Target, a restriction endonuclease from Actinoplanes: MNDGYIFYLVGALNREVLAAALTDLTESEVDIGDDGQDDRNWAAPVSCTVTPLIGDLSWHLDIYFTDAVVKTPPTTVAVAFLAARLKTVVAYKEIPLPPSAFWLVDPHGARTRARIYEEDDGYQIDAVERPIAALPLAPVAVIEPWLRS

Starting design, a 67-residue minibinder: NLGREFPQLLKDFRRLVRSYREAVGAADPEERRVQLRRFARALRDFMPVLGPFIPRLEAELRRARRR

Predicted complex (target, then binder):
């Protein structure tokens, strides 16, 4: 059962574009709000909580589906769709890989493994396995799967 | 690399605990239901990552006691 997504953005967040994209993706009403916001619509079929981040990642999106949601595309479909609509790189964790293991997807659908650490002073993209045009300074390195070696 | 991954695991654990506290602290029943399900999702995602750390941590603790 797909109960939502946990995504990370590299770049600015336009909430109107996000809401429209999630509505198109799920064909359902979407409530978007900040962490701790009082006037949320928790009965909405799709709930998205946004939290600003420091460092190489700028936003955390906790997207949750209630039982009223109409469509729940797989994560790989959703992340590519959002990257294109938001015109930014979107990241998500690959489970059950180590905590630093992420995937990055750019607005054109290019996808790479990444190693990202959450430090006290912010997120750091330590390596990408393939170059991404939007992240020209990200170091390129082989990323060995910690749990699959 | 356990040395680089374990602090990340601890940050994930702290967020998991916070998620539970937010869920049980929610007065609105609709909010509480959503927050509990978000907590359950976070726990489901956390547990498979935790298993490989435990034996490695125990080995480190045994090594530290010998010193």
């Amino acid at each position: 059962m797909n109960d939502g997504y946990i995504f990370y953005l590299v770049g600015a967040l336009n909430r109107e574009v996000l809401a429209a994209a999630l509505t198109d993706l799920t064909e359902s009403e979407v409530d978007i709000g900040d962490d701790g916001q009082d006037d949320r619509n928790w009965a909405a079929p799709v709930s998205c909580t946004v939290t600003p981040l420091i460092g190489d990642l700028s936003w955390h999106l906790d997207i949750y589906f209630t039982d009223a949601v109409v469509k729940t595309p797989p994560t790989t479909v959703a992340v590519a769709f959002l990257a294109a609509r938001l015109k930014t790189v979107v990241a998500y964790k690959e489970i059950p890989l180590p905590p630093s293991a992420f995937w990055l997807v750019d607005p054109h659908g290019a996808r790479t493994r990444a190693r990202i650490y959450e430090e006290d002073d912010g997120y750091q993209i330590d390596a990408v396995e393939r170059p991404i045009a939007a992240l020209p300074l990200a170091p390129v390195a082989v990323i060995e799967p910690w749990l699959r070696s | 690399n356990l040395g680089r991954e374990f602090p990340q695991l601890l940050k994930d654990f702290r967020r998991l605990v916070r998620s539970y506290r937010e869920a049980v602290g929610a007065a609105d029943p609709e909010e509480r239901r959503v927050q509990l399900r978000r907590f359950a999702r976070a726990l489901r995602d956390f547990m498979p990552v935790l298993g490989p750390f435990i034996p490695r941590l125990e080995a480190e603790l045994r090594r530290a006691r010998r010193r």

The binder meets the target with two helices. Helix 1 lies against the target's P98–S100 loop and the stretch from Y117 to D120. Helix 2 runs from the target's W42, past D62, Y64 and D3, to P96 and W146. All structures and changes in binding here are computed, not measured. Changes are always to the binder, and each variant is built on the baseline, the best design so far.

## Variant 1

Swapping in E31K is predicted to leave an equally good binder, so the baseline stays. Lysine rests against target W42 as glutamate does, which suggests that the sign of this charge matters little.

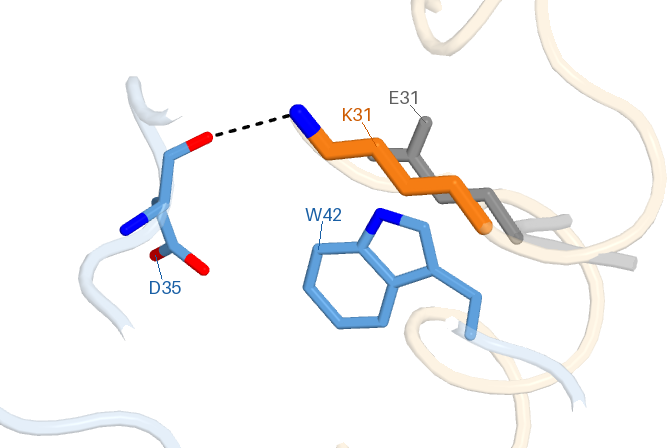
E31K with target D35 and W42; close-ups show old side chains in gray, new ones in orange and target residues in blue. In every panel, a dashed line is a polar contact in that particular model; the description keeps to bonds found in a majority of the models.

## Variant 2

The E5R, R41F, R44A and V49R variant is predicted to bind far less tightly than the baseline, and is dropped. The new contacts are unknown because no reliable bound structure emerges. In the baseline, binder E5 hydrogen-bonds to target S100, R41 and R44 pair with target D62 and D3, and V49 touches target prolines. Any of these changes could be responsible.

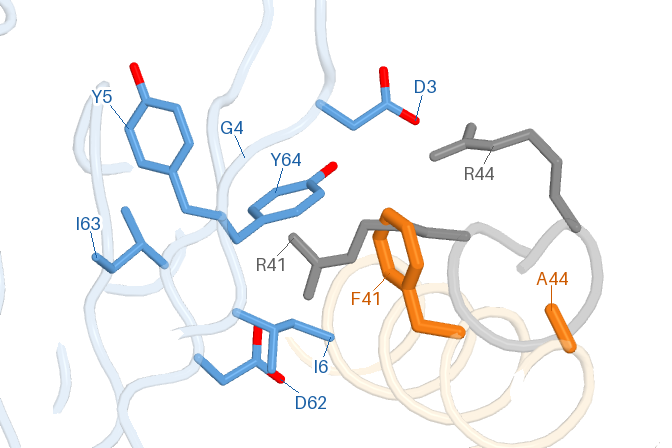
R41F and R44A with target D3, I6, D62 and I63.

## Variant 3

The binder is altered by R4Q, R37S, R38H and R56M. Its modelled grip loosens, and the baseline stands. The new side chains still touch the target's aromatic rings, but salt bridges to target E119, D67 and D62 disappear. New hydrogen bonds to target Y117 and Y64 apparently do not compensate.

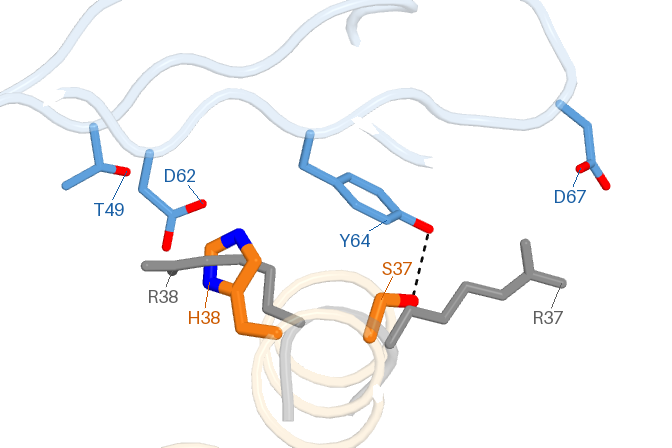
R38H and R37S with target D62, Y64 and D67.

## Variant 4

Predicted binding after L2F, P7R, K11R and P52A: improved. All four enter the baseline. Binder R11 keeps lysine's salt bridge to target D120 and adds a hydrogen bond to the backbone of E118, while binder R7 grazes target E119. Arginine plausibly suits this acidic patch, and removing prolines may steady the helices.

Binder F2 makes no lasting contact, A52 has less contact with target W146 and L147 than proline does, and R37 loses its bridge to target D67. No change can be credited individually.

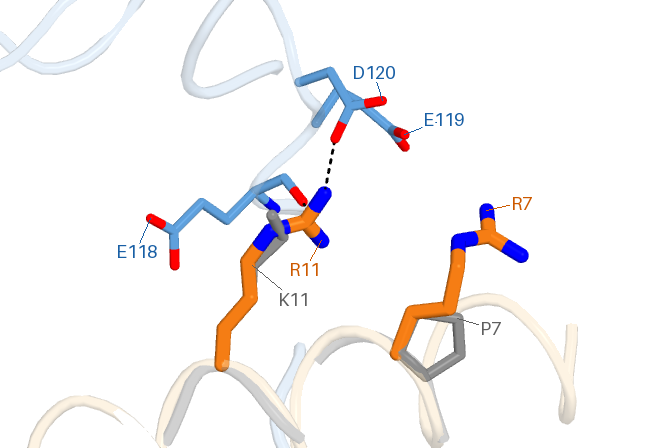
K11R and P7R with target E118, E119 and D120.

## Variant 5

If R4F, Q8N, E31F and V49F are introduced, the predicted verdict is severe impairment, so none is kept. Binder F4 cannot reproduce arginine's bonds to target E119 and Q124, and the shorter N8 loses the hydrogen bond to target P99. Binder F31 still touches target W42, and F49 spreads along target P96–P99, but broader nonpolar contact does not rescue the set.

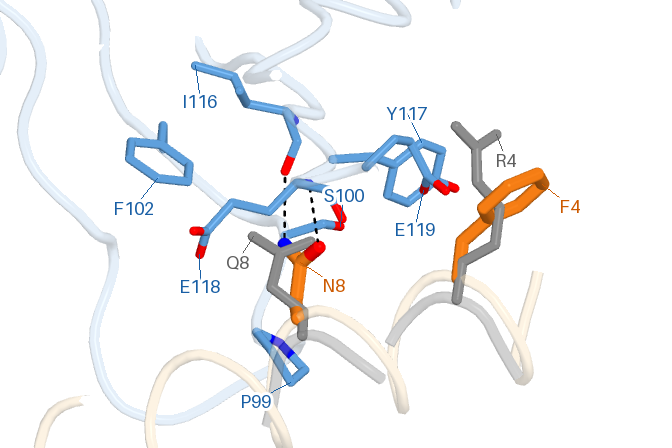
Q8N and R4F with target P99, I116, Y117, E118 and E119.

## Variant 6

Swapping in E5M, R37Q, R38H and R56E is expected to leave a much weaker binder, and the set is discarded. Binder M5 gives up glutamate's hydrogen bonds to target S100, and E56 leaves target W146. Binder Q37 and H38 stay against target Y64, but the bridge from 38 to target D62 is gone. Anchors on both helices are lost together, which may explain the size of the drop.

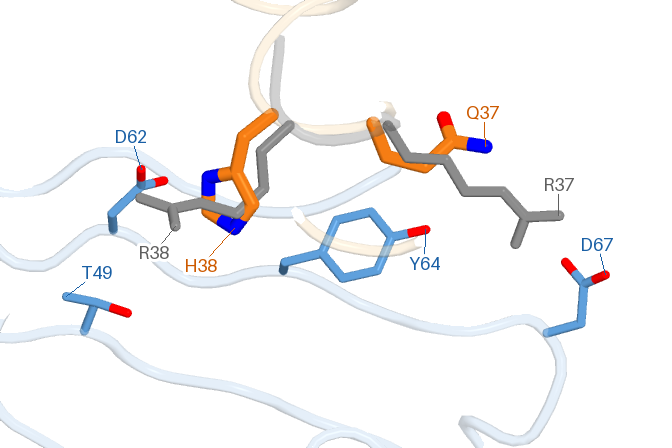
R38H and R37Q with target D62, Y64 and D67.

## Variant 7

Taken alone, the R56I variant is expected to bind about as tightly as the baseline, which remains in place. Isoleucine keeps the contact with target W146 and also reaches L147. Nonpolar contact seems sufficient here, without arginine's charge.

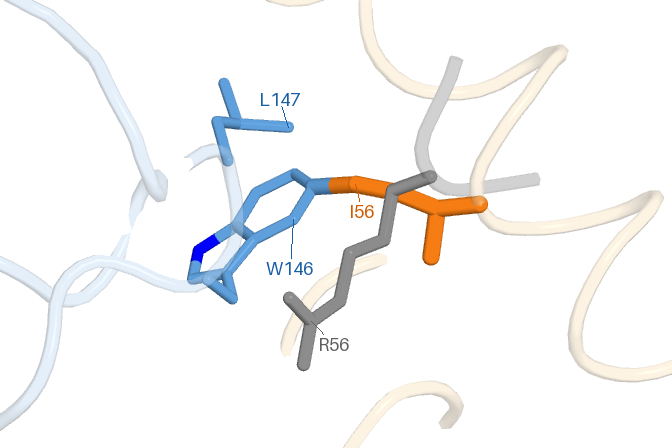
R56I with target W146 and L147.

## Variant 8

The binder is altered by E31L. Its predicted grip slackens, so glutamate stays. Leucine still lies against target W42. Elsewhere, binder R41 loses a hydrogen bond to target D3 while other polar contacts form, so the contacts give no clear explanation. Since lysine is tolerated, position 31 may prefer a long, charged side chain.

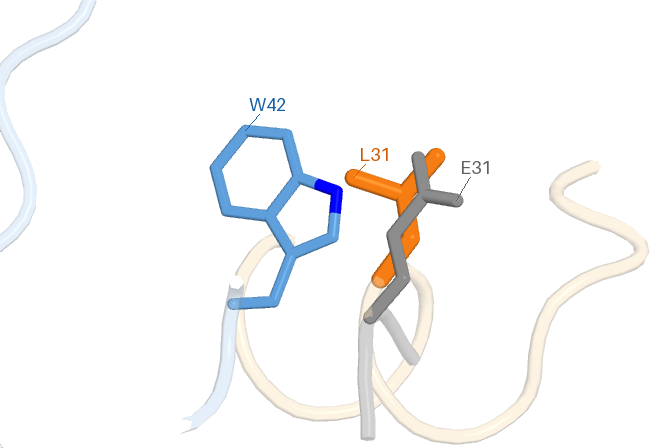
E31L with target W42.

## Variant 9

Computed binding after Q8H, L9Y, R38H and R41F: sharply reduced. The baseline is retained. This variant cannot be placed on the target with any certainty. It removes both binder arginines that pair with target D62 and puts rings where binder Q8 and L9 meet target P99. Lost charge pairing and crowding are both possible causes.

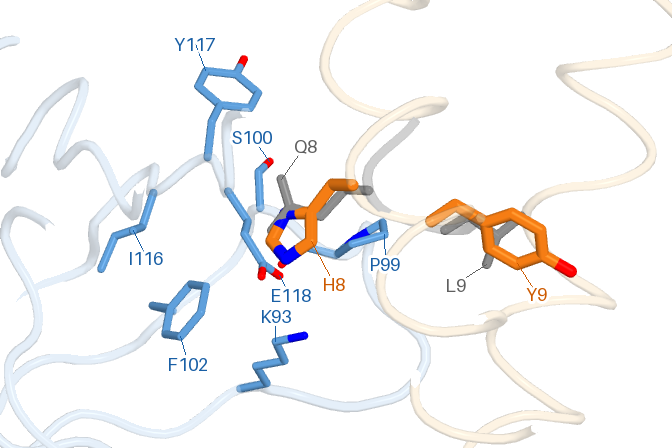
Q8H and L9Y with target P99, I116, Y117 and E118.

## Variant 10

If Q8V is introduced, the predicted verdict is no change, and it is not adopted. Valine gives up glutamine's hydrogen bonds to the backbone of target P99, I116 and E118, but fits against P99, Y117 and E118. That packing, with new salt bridges from binder R4 and R7 to target D126 and E119, may offset the loss.

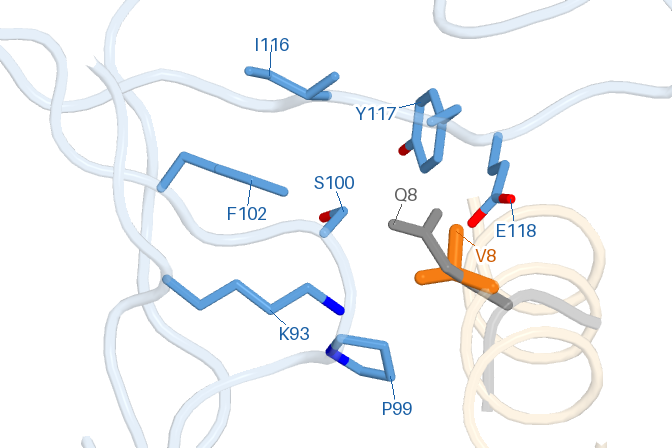
Q8V with target P99, I116, Y117 and E118.

## Variant 11

Swapping in N1V, E5W, R38Q and R56L is predicted to weaken binding greatly, so the baseline holds. Binder W5 covers target L97–P99 but makes no hydrogen bonds to S100, and neutral Q38 loses the bridge to target D62. Binder V1 and L56 have no persistent contact, where their predecessors touch target Y117 (lightly) and W146.

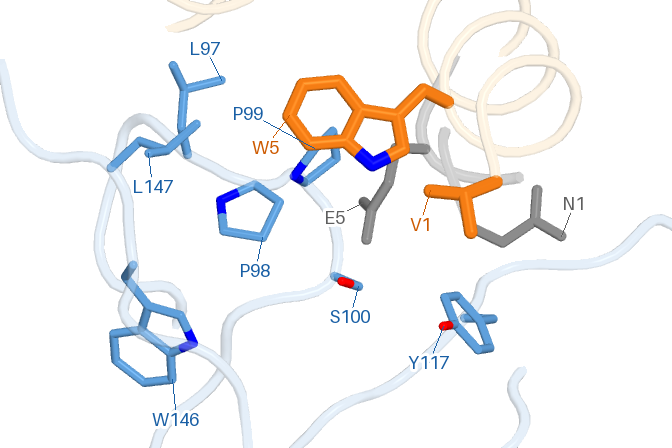
E5W and N1V with target L97, P98, P99, S100 and Y117.

## Variant 12

Taken alone, the R38S variant is predicted to bind less tightly than the baseline, and is set aside. Serine hydrogen-bonds to target D62 but loses arginine's salt bridge and its contact with target Y64. This single change suggests that position 38 needs length and positive charge, consistent with the poorer predictions for every set containing H38 or Q38.

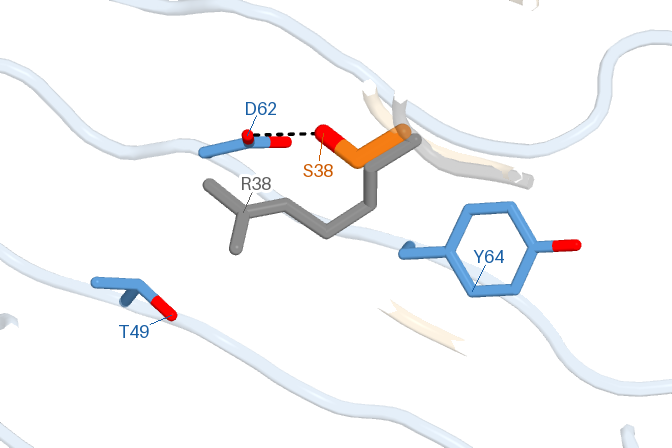
R38S with target T49, D62 and Y64.

## Variant 13

The binder is altered by E5Q, L9Q, E22Y and R37Q. Its modelled grip becomes far looser, and none is carried forward. Despite resembling glutamate, binder Q5 loses the hydrogen bonds to target S100. Binder Q9 still touches target P99, but V49 and F53 no longer do. Binder Y22 removes a like-charge pairing with target D35, and Q37 hydrogen-bonds to target Y64, yet any benefit seems outweighed by the losses around the proline loop.

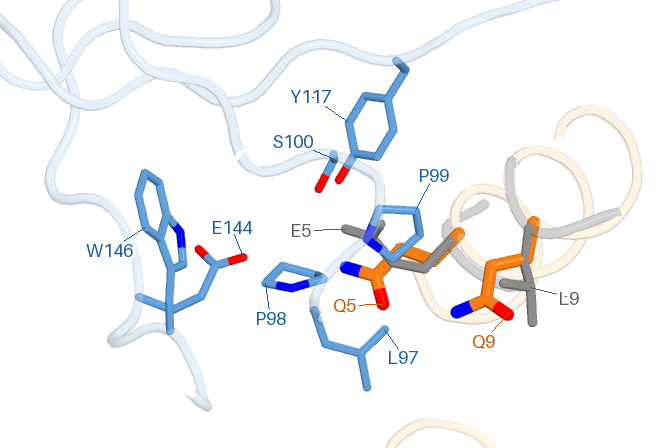
E5Q and L9Q with target P98, P99, S100 and W146.

## Variant 14

Predicted binding to the target after R37I: reduced. The baseline is unchanged. Isoleucine sits against target Y64 as arginine does, and no lost contact explains the result. Its β-branched shape may fit this spot poorly.

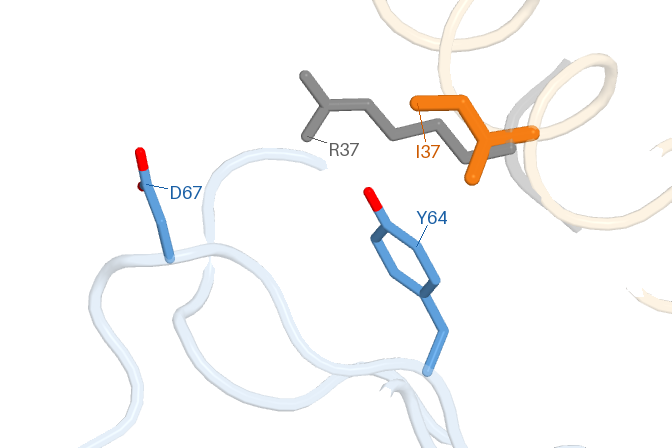
R37I with target Y64 and D67.

## Variant 15

If D28N is introduced, the expected verdict is no change, so aspartate stays. This binder loop residue only brushes target W42, and asparagine makes no steady contact. The position appears peripheral.

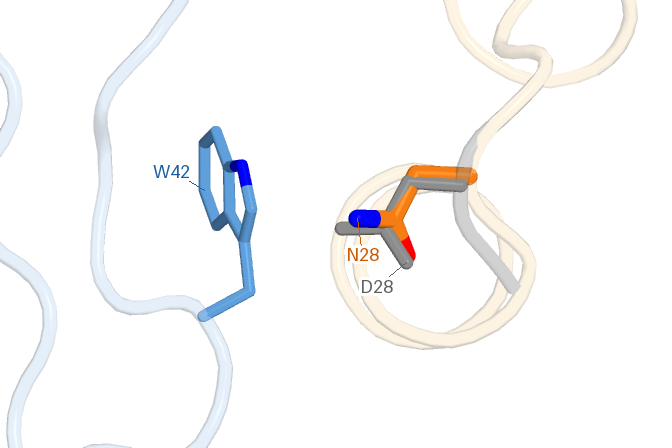
D28N with target W42.

## Variant 16

Swapping in R37G is predicted to leave a stronger binder, and it joins the baseline. Glycine only grazes target Y64, so added contact at this position cannot explain the gain. Arginine's bridge to target D67 is already absent from the baseline, and removing the side chain may let helix 2 settle more comfortably. That reading would also fit the predicted loss with isoleucine.

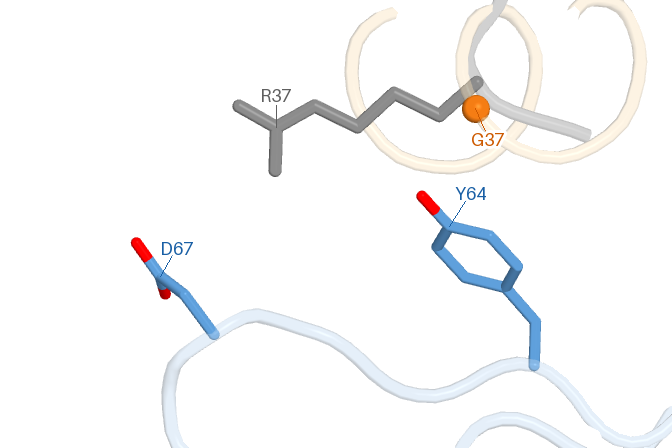
R37G with target Y64 and D67.

## The final design

The best design overall is variant 16, which carries L2F, P7R, K11R, R37G and P52A. It is predicted to bind better than the start, with a confidently modelled interface.

Final sequence: NFGREFRQLLRDFRRLVRSYREAVGAADPEERRVQLGRFARALRDFMPVLGAFIPRLEAELRRARRR

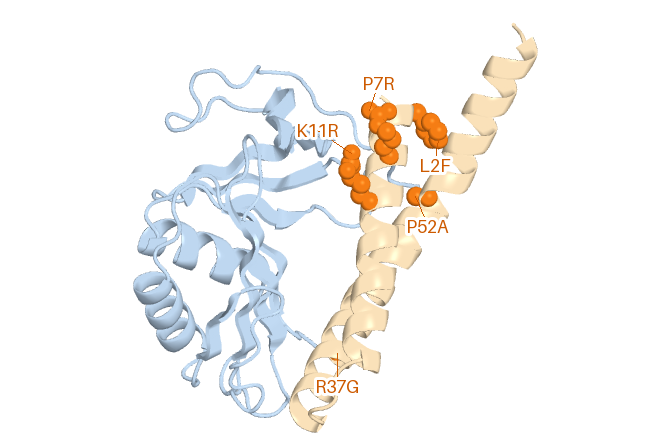
The final complex, with the target in pale blue, the binder in pale orange and side chains that differ from the start as orange spheres.

## What the target wants

The predictions favor arginines facing the target's acidic patches. On binder helix 1, R4, R7, R11 and R15 pair with target E118–D120 and D126. On helix 2, R38 and R41 pair with target D62, and R44 with target D3. Of these, only R38 is tested alone.

At the target's proline loop, the models favor binder E5 for hydrogen bonds to S100, with L9 and V49 against P99. Every replacement of E5 comes with a large predicted loss, though always alongside other changes. Binder V34 and F53 supply nonpolar contact with the target's aromatic rings.

There is latitude at binder positions 8 (glutamine or valine), 28 (aspartate or asparagine), 31 (glutamate or lysine) and 56 (arginine or isoleucine), while glycine does best at 37. The predictions argue against leucine at 31, isoleucine at 37, a neutral residue at 38, and sets of changes that trade polar anchors for bulky nonpolar side chains.